Designing an antibody Fv against a winged helix-turn-helix regulator

How does an antibody grip a surface crowded with charge? The target is a winged helix-turn-helix transcriptional regulator from a Geminicoccaceae bacterium, and its largely helical site mixes many acidic side chains with arginines and a few nonpolar patches. Covering a charge strips away water, a cost that new interactions must repay.

The target sequence: MSRLLDLEHFVPFRLNRLAGEISRRLSFVYGERFGIDIPQWRVIVTLGDGRNARAQDIANHTRMHKSSVSRAVSRLIARGLVERSSNDLDRREAPLQLTAEGERIFAELAPVVLDFEQCFLEGLEIGDRRSLQLLLDRLERKLGIGDT

The starting Fv: VH: DVQLQESGPSLVKPSQTLSLTCSVTGDSIRNQFWSWIRKFPGNRLEYMGYVSRRGRTFYNPSLKSRISITRDTSKNQYYLDLNSVTTEDTATYYCANLIFDYWGQGTLVTVSA VL: DIVLTQSPATLSVTPGNSVSLSCRASQSVRDSLHWYQQKSHESPRLLIKYASKRESGIPSRFRGRGRGTRFRLSINSVETEDFGMYFCQQRFSELLTFGGGTKLEIK

Structure prediction before any mutation:
């Protein structure tokens, strides 16, 4: 009985599996240090470097389910890492931002996650690393991600 | 190559404000968190607080009513002000970055009548 | 506040022997525990970051281990330049705290 879909050569499956495994391994870095799970880390990174975003914008950017973002934001607010960037005149959902403590944790973790990326790519030659970035750029452009 | 240097008075009278400057070279102070730490006689270290990359501050609650940490990005300096000092504030004061791989030399400040 | 308790307060050792310094936290700091050396008339120097990672330029005779609430700094074959104060520090919480120090002195 032959299979209708060869997953080992199906690019969408391979990318999803690769991204999942990278995300899992990276989560040991920030999880071990500050007890931050994957949804929380994605919120922190989205708000990193002084960005403001509403919960809906975070969900769209990260491709997370709205309920997962809501739970992560609630936990981060309770920990004092995220706050609402309130405008007393705005009745709509207020944008979110990192607190000073949230910024501190992001600054502690950013060099370490960049080092993880360096180690992850270390087995690739310099030319292959550049080709990977170019291929990712091309695929993202075809899907309308990142480039306007 | 980041370098930090504390400057300010070595002697302050009780009830006055202790004011110190940390001069940073080799990086813009906008790029990191910057801290003040002090070491008391008897080798006890106390974290005093920081100023963040965006100018937000955190202060040790035991000092919160008396401490101010500010910065001047055009001079590449950040500052410690400690109000209403007593002899118990006699210590060596250090500036450092967030991860403490860069420290100033330290400056001894004596609070004495 | 997360209290860090270092022991012993003073540790006397003959050069060439090995020692181990202890740091205990009042609550879990995970791996956010760092070790510093301070010699007379010098600023503190970072030795070990994140419980076990040596800072660049630190000799391999310095080794850190631990997680959660119990941490140790080992110095294998102590050299005369190693005498001085050793401090642990946590950066898990926003209020960073230091241990009381261990003085390493010649026996």
């Amino acid at each position: 009985m032959s299979r209708l879909l060869d997953l080992e050569h199906f690019v969408p499956f391979r990318l999803n599996r690769l991204a999942g495994e990278i995300s899992r391994r990276l989560s040991f870095v920030y999880g071990e240090r500050f007890g931050i799970d994957i949804p929380q880390w994605r919120v922190i990174v989205t708000l990193g470097d002084g960005r403001n975003a509403r919960a809906q914008d975070i969900a769209n950017h990260t491709r997370m389910h709205k309920s997962s973002v809501s739970r992560a934001v609630s936990r981060l607010i309770a920990r004092g890492l995220v706050e609402r960037s309130s405008n007393d005149l705005d009745r709509r959902e207020a944008p979110l931002q990192l607190t000073a403590e949230g910024e501190r944790i992001f600054a502690e973790l950013a060099p370490v996650v960049l080092d993880f990326e360096q180690c992850f790519l270390e087995g690739l030659e310099i030319g292959d690393r550049r080709s990977l970035q170019l291929l990712l750029d091309r695929l993202e452009r075809k899907l309308g991600i990142g480039d306007t | 190559d980041v370098q930090l240097q504390e400057s300010g008075p070595s002697l302050v009278k009780p009830s006055q404000t202790l004011s110190l400057t940390c001069s940073v070279t080799g990086d813009s102070i906008r790029n990191q968190f910057w801290s003040w730490i002090r070491k008391f006689p008897g080798n006890r270290l106390e974290y005093m607080g920081y100023v963040s990359r965006r100018g937000r501050t955190f202060y040790n609650p035991s000092l919160k009513s008396r401490i101010s940490i500010t910065r001047d990005t055009s001079k590449n300096q950040y500052y410690l002000d400690l109000n209403s000092v007593t002899t118990e504030d006699t210590a060596t004061y250090y500036c450092a970055n967030l991860i403490f791989d860069y420290w100033g030399q330290g400056t001894l400040v004596t609070v004495s009548a | 506040d997360i209290v860090l308790t270092q022991s012993p307060a003073t540790l006397s050792v003959t050069p060439g022997n090995s020692v181990s310094l202890s740091c205990r936290a009042s609550q879990s700091v995970r791996d956010s525990l760092h070790w510093y050396q301070q010699k007379s008339h010098e600023s503190p120097r970072l030795l070990i970051k994140y419980a076990s990672k040596r800072e660049s330029g630190i000799p391999s005779r310095f080794r850190g281990r631990g997680r959660g609430t119990r941490f140790r700094l080992s110095i294998n074959s102590v050299e005369t330049e190693d005498f001085g104060m050793y401090f642990c520090q946590q950066r898990f919480s926003e209020l960073l705290t230091f241990g009381g120090g261990t003085k390493l002195e010649i026996k």

All structures and binding effects here are computed, not measured. Binder residues are marked VH or VL, and numbering runs sequentially along each chain. Each design is compared with the template, the best design so far.

What happens with VH F33Y and VL S93Y? The pair is predicted to impair binding greatly. In the template, VH F33 lies against target E103, R104 and A107, while the VL S93 backbone hydrogen-bonds to target R104. Larger side chains may crowd this helix, but the variant cannot be placed reliably enough to tell.

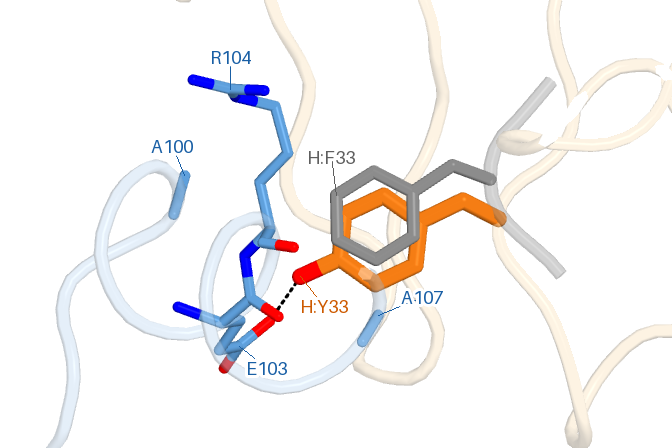
VH F33Y is shown near target E103, R104 and A107, with the old side chain gray, the new one orange and target residues blue. Throughout, dashed lines are the polar contacts of just the one model drawn; the text counts only contacts that most of the models share.

How do VH R54E and VL F92Y fare? Predicted binding is severely impaired, and no dependable arrangement emerges. VH R54 forms a salt bridge with target E103 in the template, so glutamate may turn attraction into repulsion. VL F92, which touches target F34, changes too, leaving the cause open.

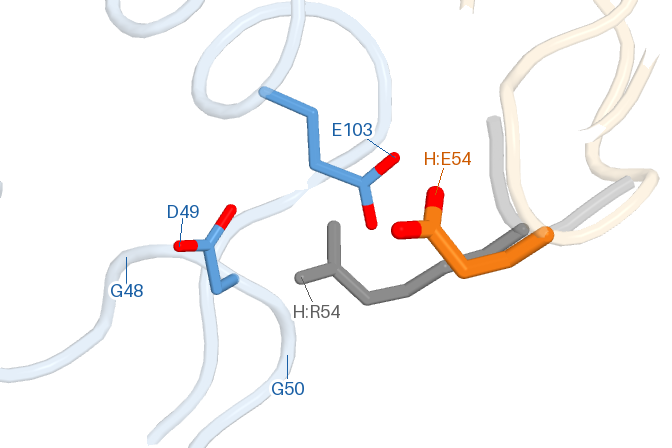
VH R54E, laid onto the earlier pose, appears with target D49, G50 and E103.

What if VL F92Y accompanies VL R30S? Binding is predicted to stay about the same. VL S30 trades packing against target E32 and R33 for a hydrogen bond to the E32 backbone. VL Y92 keeps the phenylalanine's contacts, suggesting that VH R54E is the costlier substitution in the previous design.

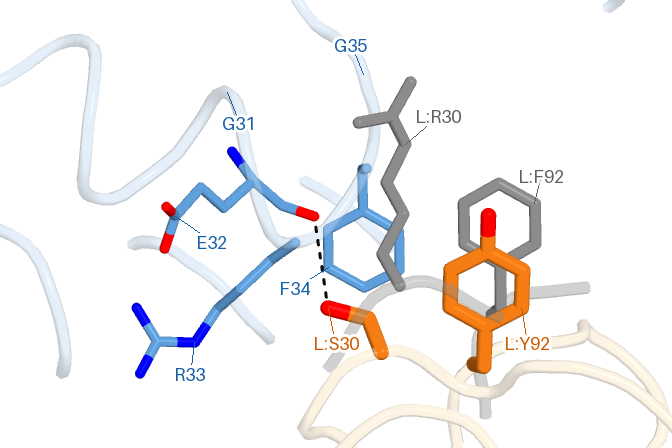
VL R30S and F92Y are drawn with target E32, R33 and F34.

What comes of VH R53L with VL Y50M? They are predicted to impair binding sharply, and the modelled placement is uncertain. Leucine cannot preserve the VH R53 salt bridge to target D49, and methionine lacks the VL Y50 hydroxyl that bonds to target E108. Either change could contribute.

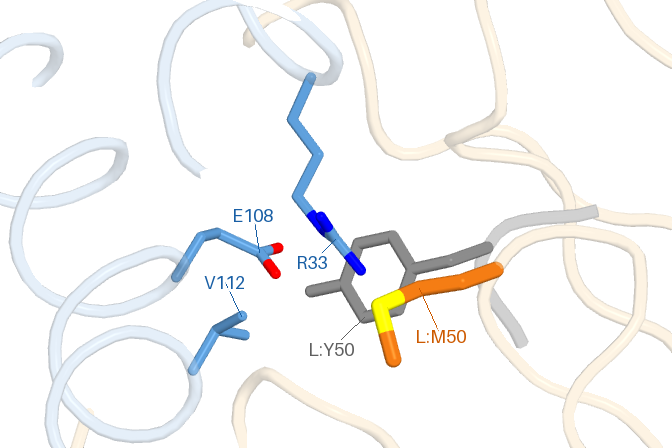
VL Y50M appears beside target R33, E108 and V112.

And VH F33L with VH S52T? This design is predicted to improve binding and becomes the template. VH L33 still rests against target E103 and R104 but leaves A107. VH T52 keeps the hydrogen bond to target E103 and adds packing against A100 and E103, plausibly through its extra methyl group. Nearby, VH R53 and R54 exchange salt bridges for hydrogen bonds involving backbone atoms, so the gain may reflect a resettled loop.

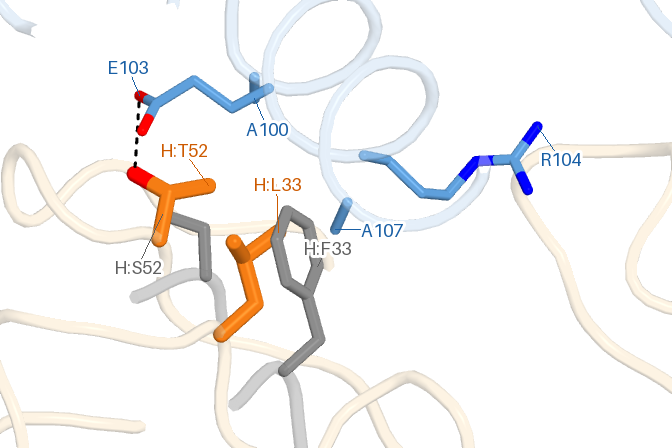
VH F33L and S52T are shown with target A100, E103, R104 and A107.

What do VH R53K and VL Y50Q do? They leave predicted binding essentially unchanged. VH K53 swaps a hydrogen bond to the target G48 backbone for a salt bridge with D49. VL Q50 still lies against target R33 and V112 but loses the bond to E108, which may be dispensable or compensated here.

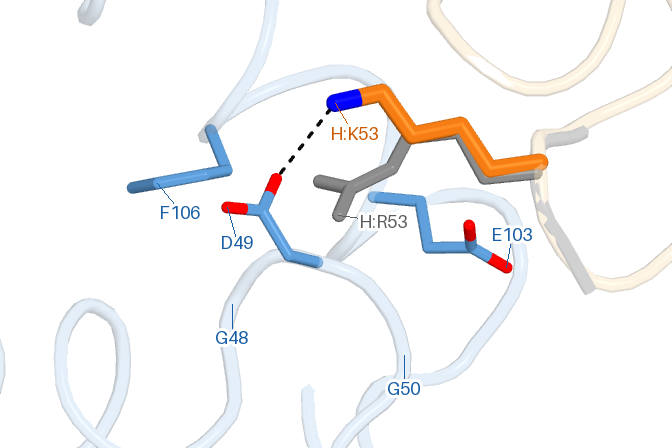
VH R53K is drawn with target G48, D49 and E103.

How about VL R30K and VL E94T? Little change in binding is predicted. VL K30 keeps the hydrogen bond to the target E32 backbone. VL T94 replaces a close approach of like charges with a hydrogen bond to target E101, an apparent benefit that brings no net gain.

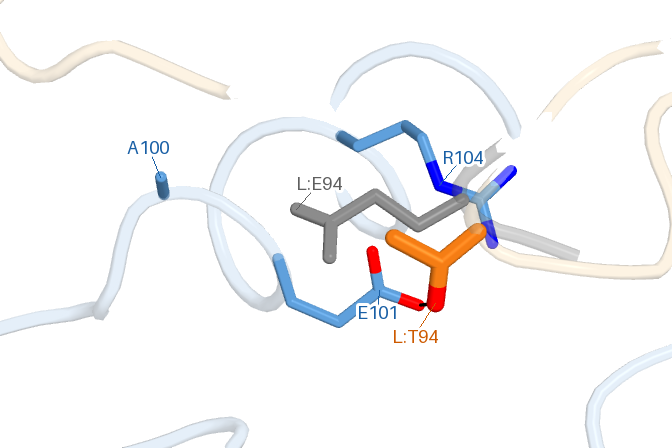
VL E94T appears near target A100, E101 and R104.

What follows from VH L98V and VL E94Q? Predicted binding improves, and both substitutions enter the template. VH V98 withdraws from target R104 and only grazes A107, while VL L96 now meets target R104 and VH I99 meets target E108. VL Q94 stays against target E101 without the negative charge. Since threonine also removes that charge without a net gain, repacking may matter too.

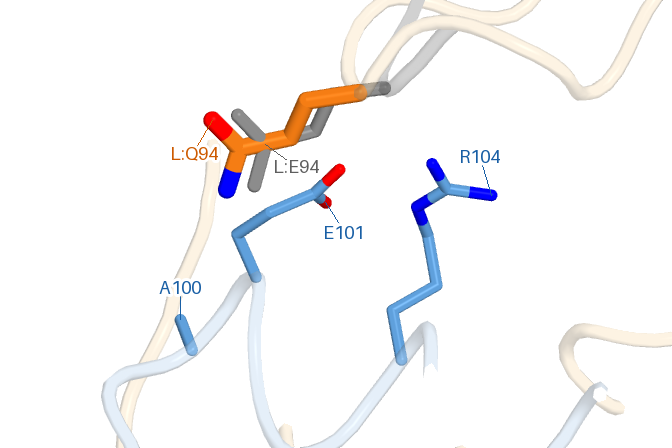
VL E94Q is shown with target A100, E101 and R104.

Where do VH Y50L and VL R91E lead? A large impairment of binding is predicted, with no trustworthy placement. Leucine cannot make the VH Y50 hydrogen bond to the target A100 backbone. Glutamate replaces the VL R91 partner of target E108 with a charge likely to repel it.

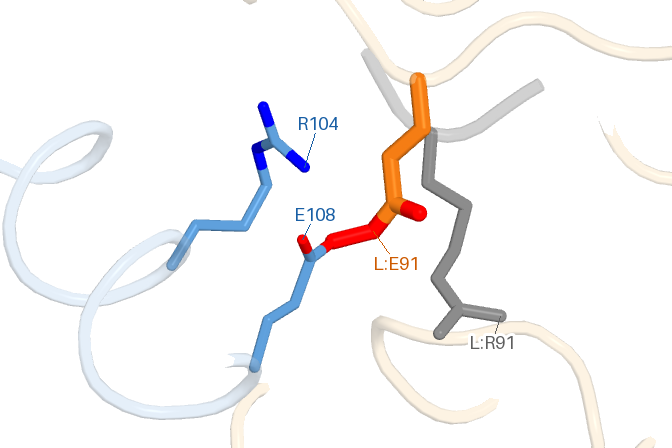
VL R91E is drawn beside target R104 and E108.

What about VH L33Y with VH T52H? These are predicted to impair binding greatly. VH Y33 gains hydrogen bonds to target E103 but leaves R104, while VH H52 loses threonine's bond to target E103 and its packing against A100. VH R53 also changes partners. The bulkier pair may fit this helix poorly.

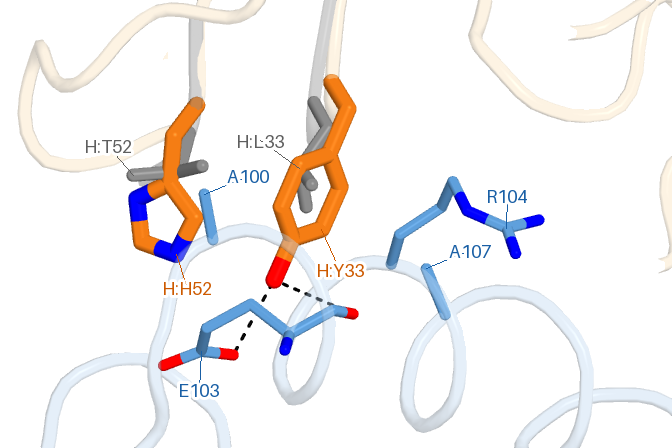
VH L33Y and T52H appear with target A100, E103, R104 and A107.

How does a design with VL R91S and VL F92Y compare? Its predicted binding is heavily impaired. VL S91 hydrogen-bonds to target E108 but lacks arginine's salt bridge and packing. VL Y92 touches target F34 and loses the backbone bond to R104. Because that tyrosine is tolerated earlier, losing the arginine is the likelier cause.

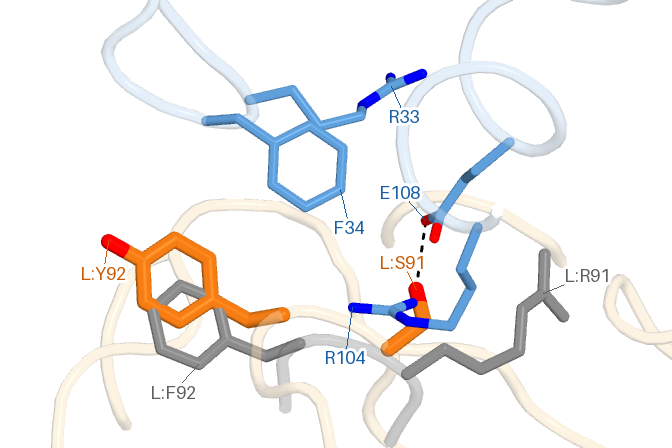
VL R91S and F92Y are shown near target F34, R104 and E108.

What is the effect of VH Y50T and VL R91K? Together they are predicted to impair binding severely. VL K91 retains the same kinds of contact as arginine. VH T50, however, makes no lasting contact, whereas tyrosine reaches target A100 and R104. That points toward the missing tyrosine without clearing the lysine.

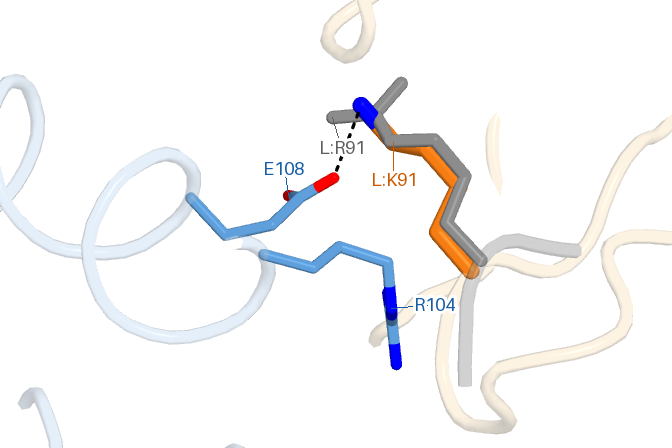
VL R91K appears with target R104 and E108.

What if VL R91E comes with VL L96F? Binding is again predicted to be greatly impaired, and the complex has no reliable geometry. Repulsion from target E108 is plausible, although replacing VL L96 with a ring beside target R104 could also contribute.

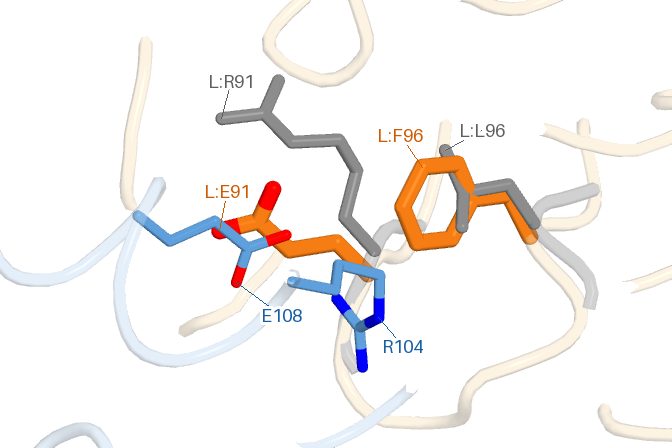
VL R91E and L96F are drawn with target R104 and E108.

How do VL D31Y and VL S52T turn out? They are predicted to improve binding and are carried forward. VL Y31 gives up aspartate's salt bridge with target R33, instead lying against E32 and bonding to it backbone to backbone. Removing an acid near target E32 may help. VL position 52 has no persistent contact before or after. Elsewhere, VH Y50 gains a hydrogen bond to target E101, and VH R53 moves its salt bridge from target E103 to D49.

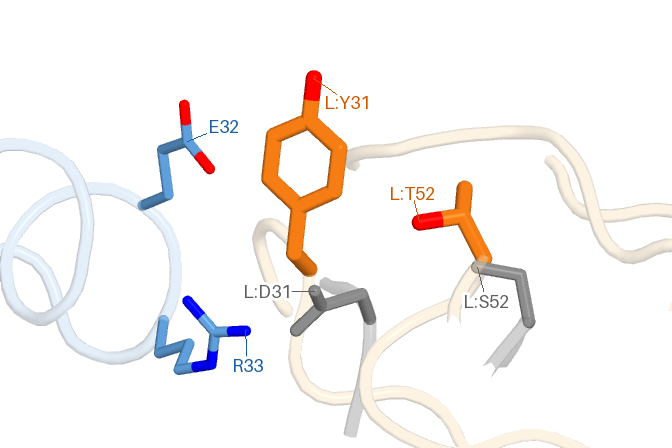
VL D31Y and S52T are shown with target E32 and R33.

And VL R30K with VL E55V? Predicted binding holds about level. VL K30 loses contact with target R33 but stays against E32, F34 and G35. Neither side chain at VL position 55 steadily engages the target.

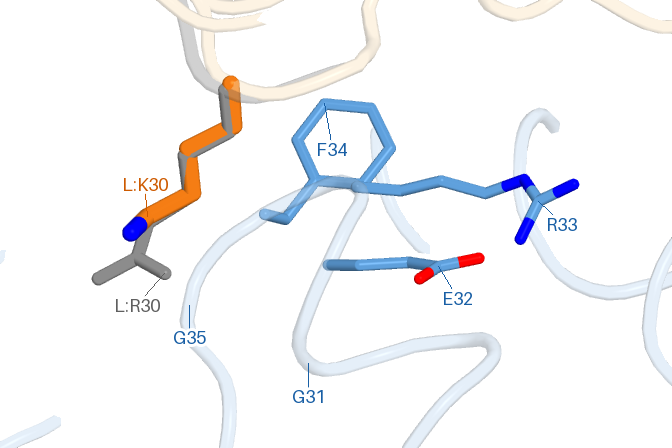
VL R30K appears beside target E32, R33, F34 and G35.

What happens when VL R30K joins VL L96N? No appreciable change in binding is predicted. The lysine behaves as before, and VL N96 only brushes target R104, suggesting that leucine's packing there is not essential.

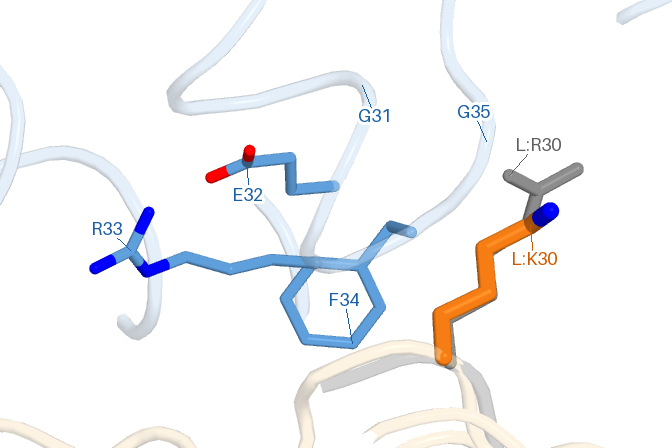
VL R30K is drawn with target residues G31 through G35.

What results from VL Y50L and VL L96F? The pair is predicted to impair binding. VL L50 keeps contact with target R33 but loses V112 and the hydrogen bonds to E108. VL F96 still meets target R104, while VH Y50 loses its bonds to target E101. The tolerated VL Q50 retains target V112, so that packing may matter, though neither substitution is isolated.

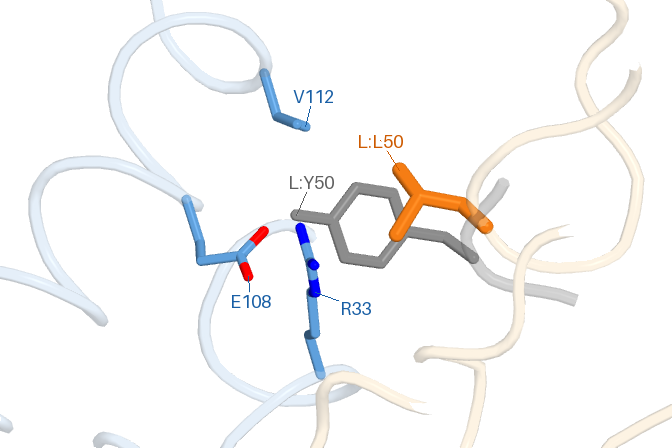
VL Y50L is shown near target R33, E108 and V112.

Which design is best overall? It carries VH F33L, S52T and L98V with VL D31Y, S52T and E94Q. Together these are predicted to improve binding greatly over the start, and the interface is modelled with confidence.

Its sequence: VH: DVQLQESGPSLVKPSQTLSLTCSVTGDSIRNQLWSWIRKFPGNRLEYMGYVTRRGRTFYNPSLKSRISITRDTSKNQYYLDLNSVTTEDTATYYCANVIFDYWGQGTLVTVSA VL: DIVLTQSPATLSVTPGNSVSLSCRASQSVRYSLHWYQQKSHESPRLLIKYATKRESGIPSRFRGRGRGTRFRLSINSVETEDFGMYFCQQRFSQLLTFGGGTKLEIK

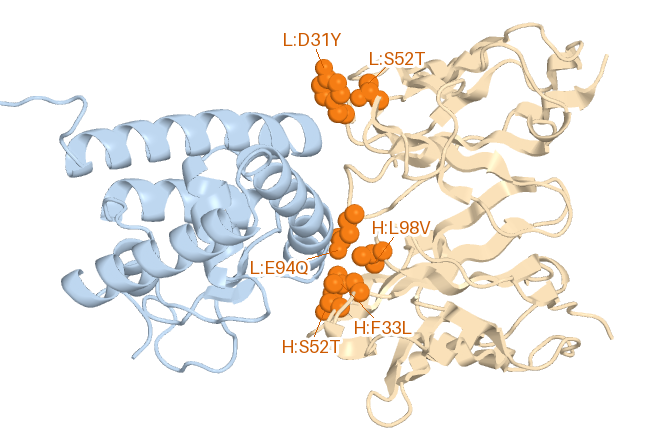
The whole final complex shows the target in pale blue and the binder in pale orange, with side chains that differ from the start as orange spheres.

What does this target want from a binder? The predictions favor positive side chains facing its acids: VL R91 at target E108, VH R53 at target D49, VH R56 at target E83 and VL K53 at target D115, with VH R54 near target E103. Along the target helix from A100 to R104, they favor tyrosine at VH 50, compact leucine and threonine at VH 33 and 52, and neutral glutamine at VL 94 paired with valine at VH 98. The backbone of VL 91 to 93 holds target R104, while tyrosines at VL 31 and 50 cover target E32, R33 and V112. VL 30 and 55 appear more permissive.

With the caution that every substitution is tested in a pair, the predictions argue against acids at VH 54 or VL 91, shortening VL R91 or VH Y50, placing tyrosine at VH 33 or histidine at VH 52, and putting leucine or methionine at VL 50.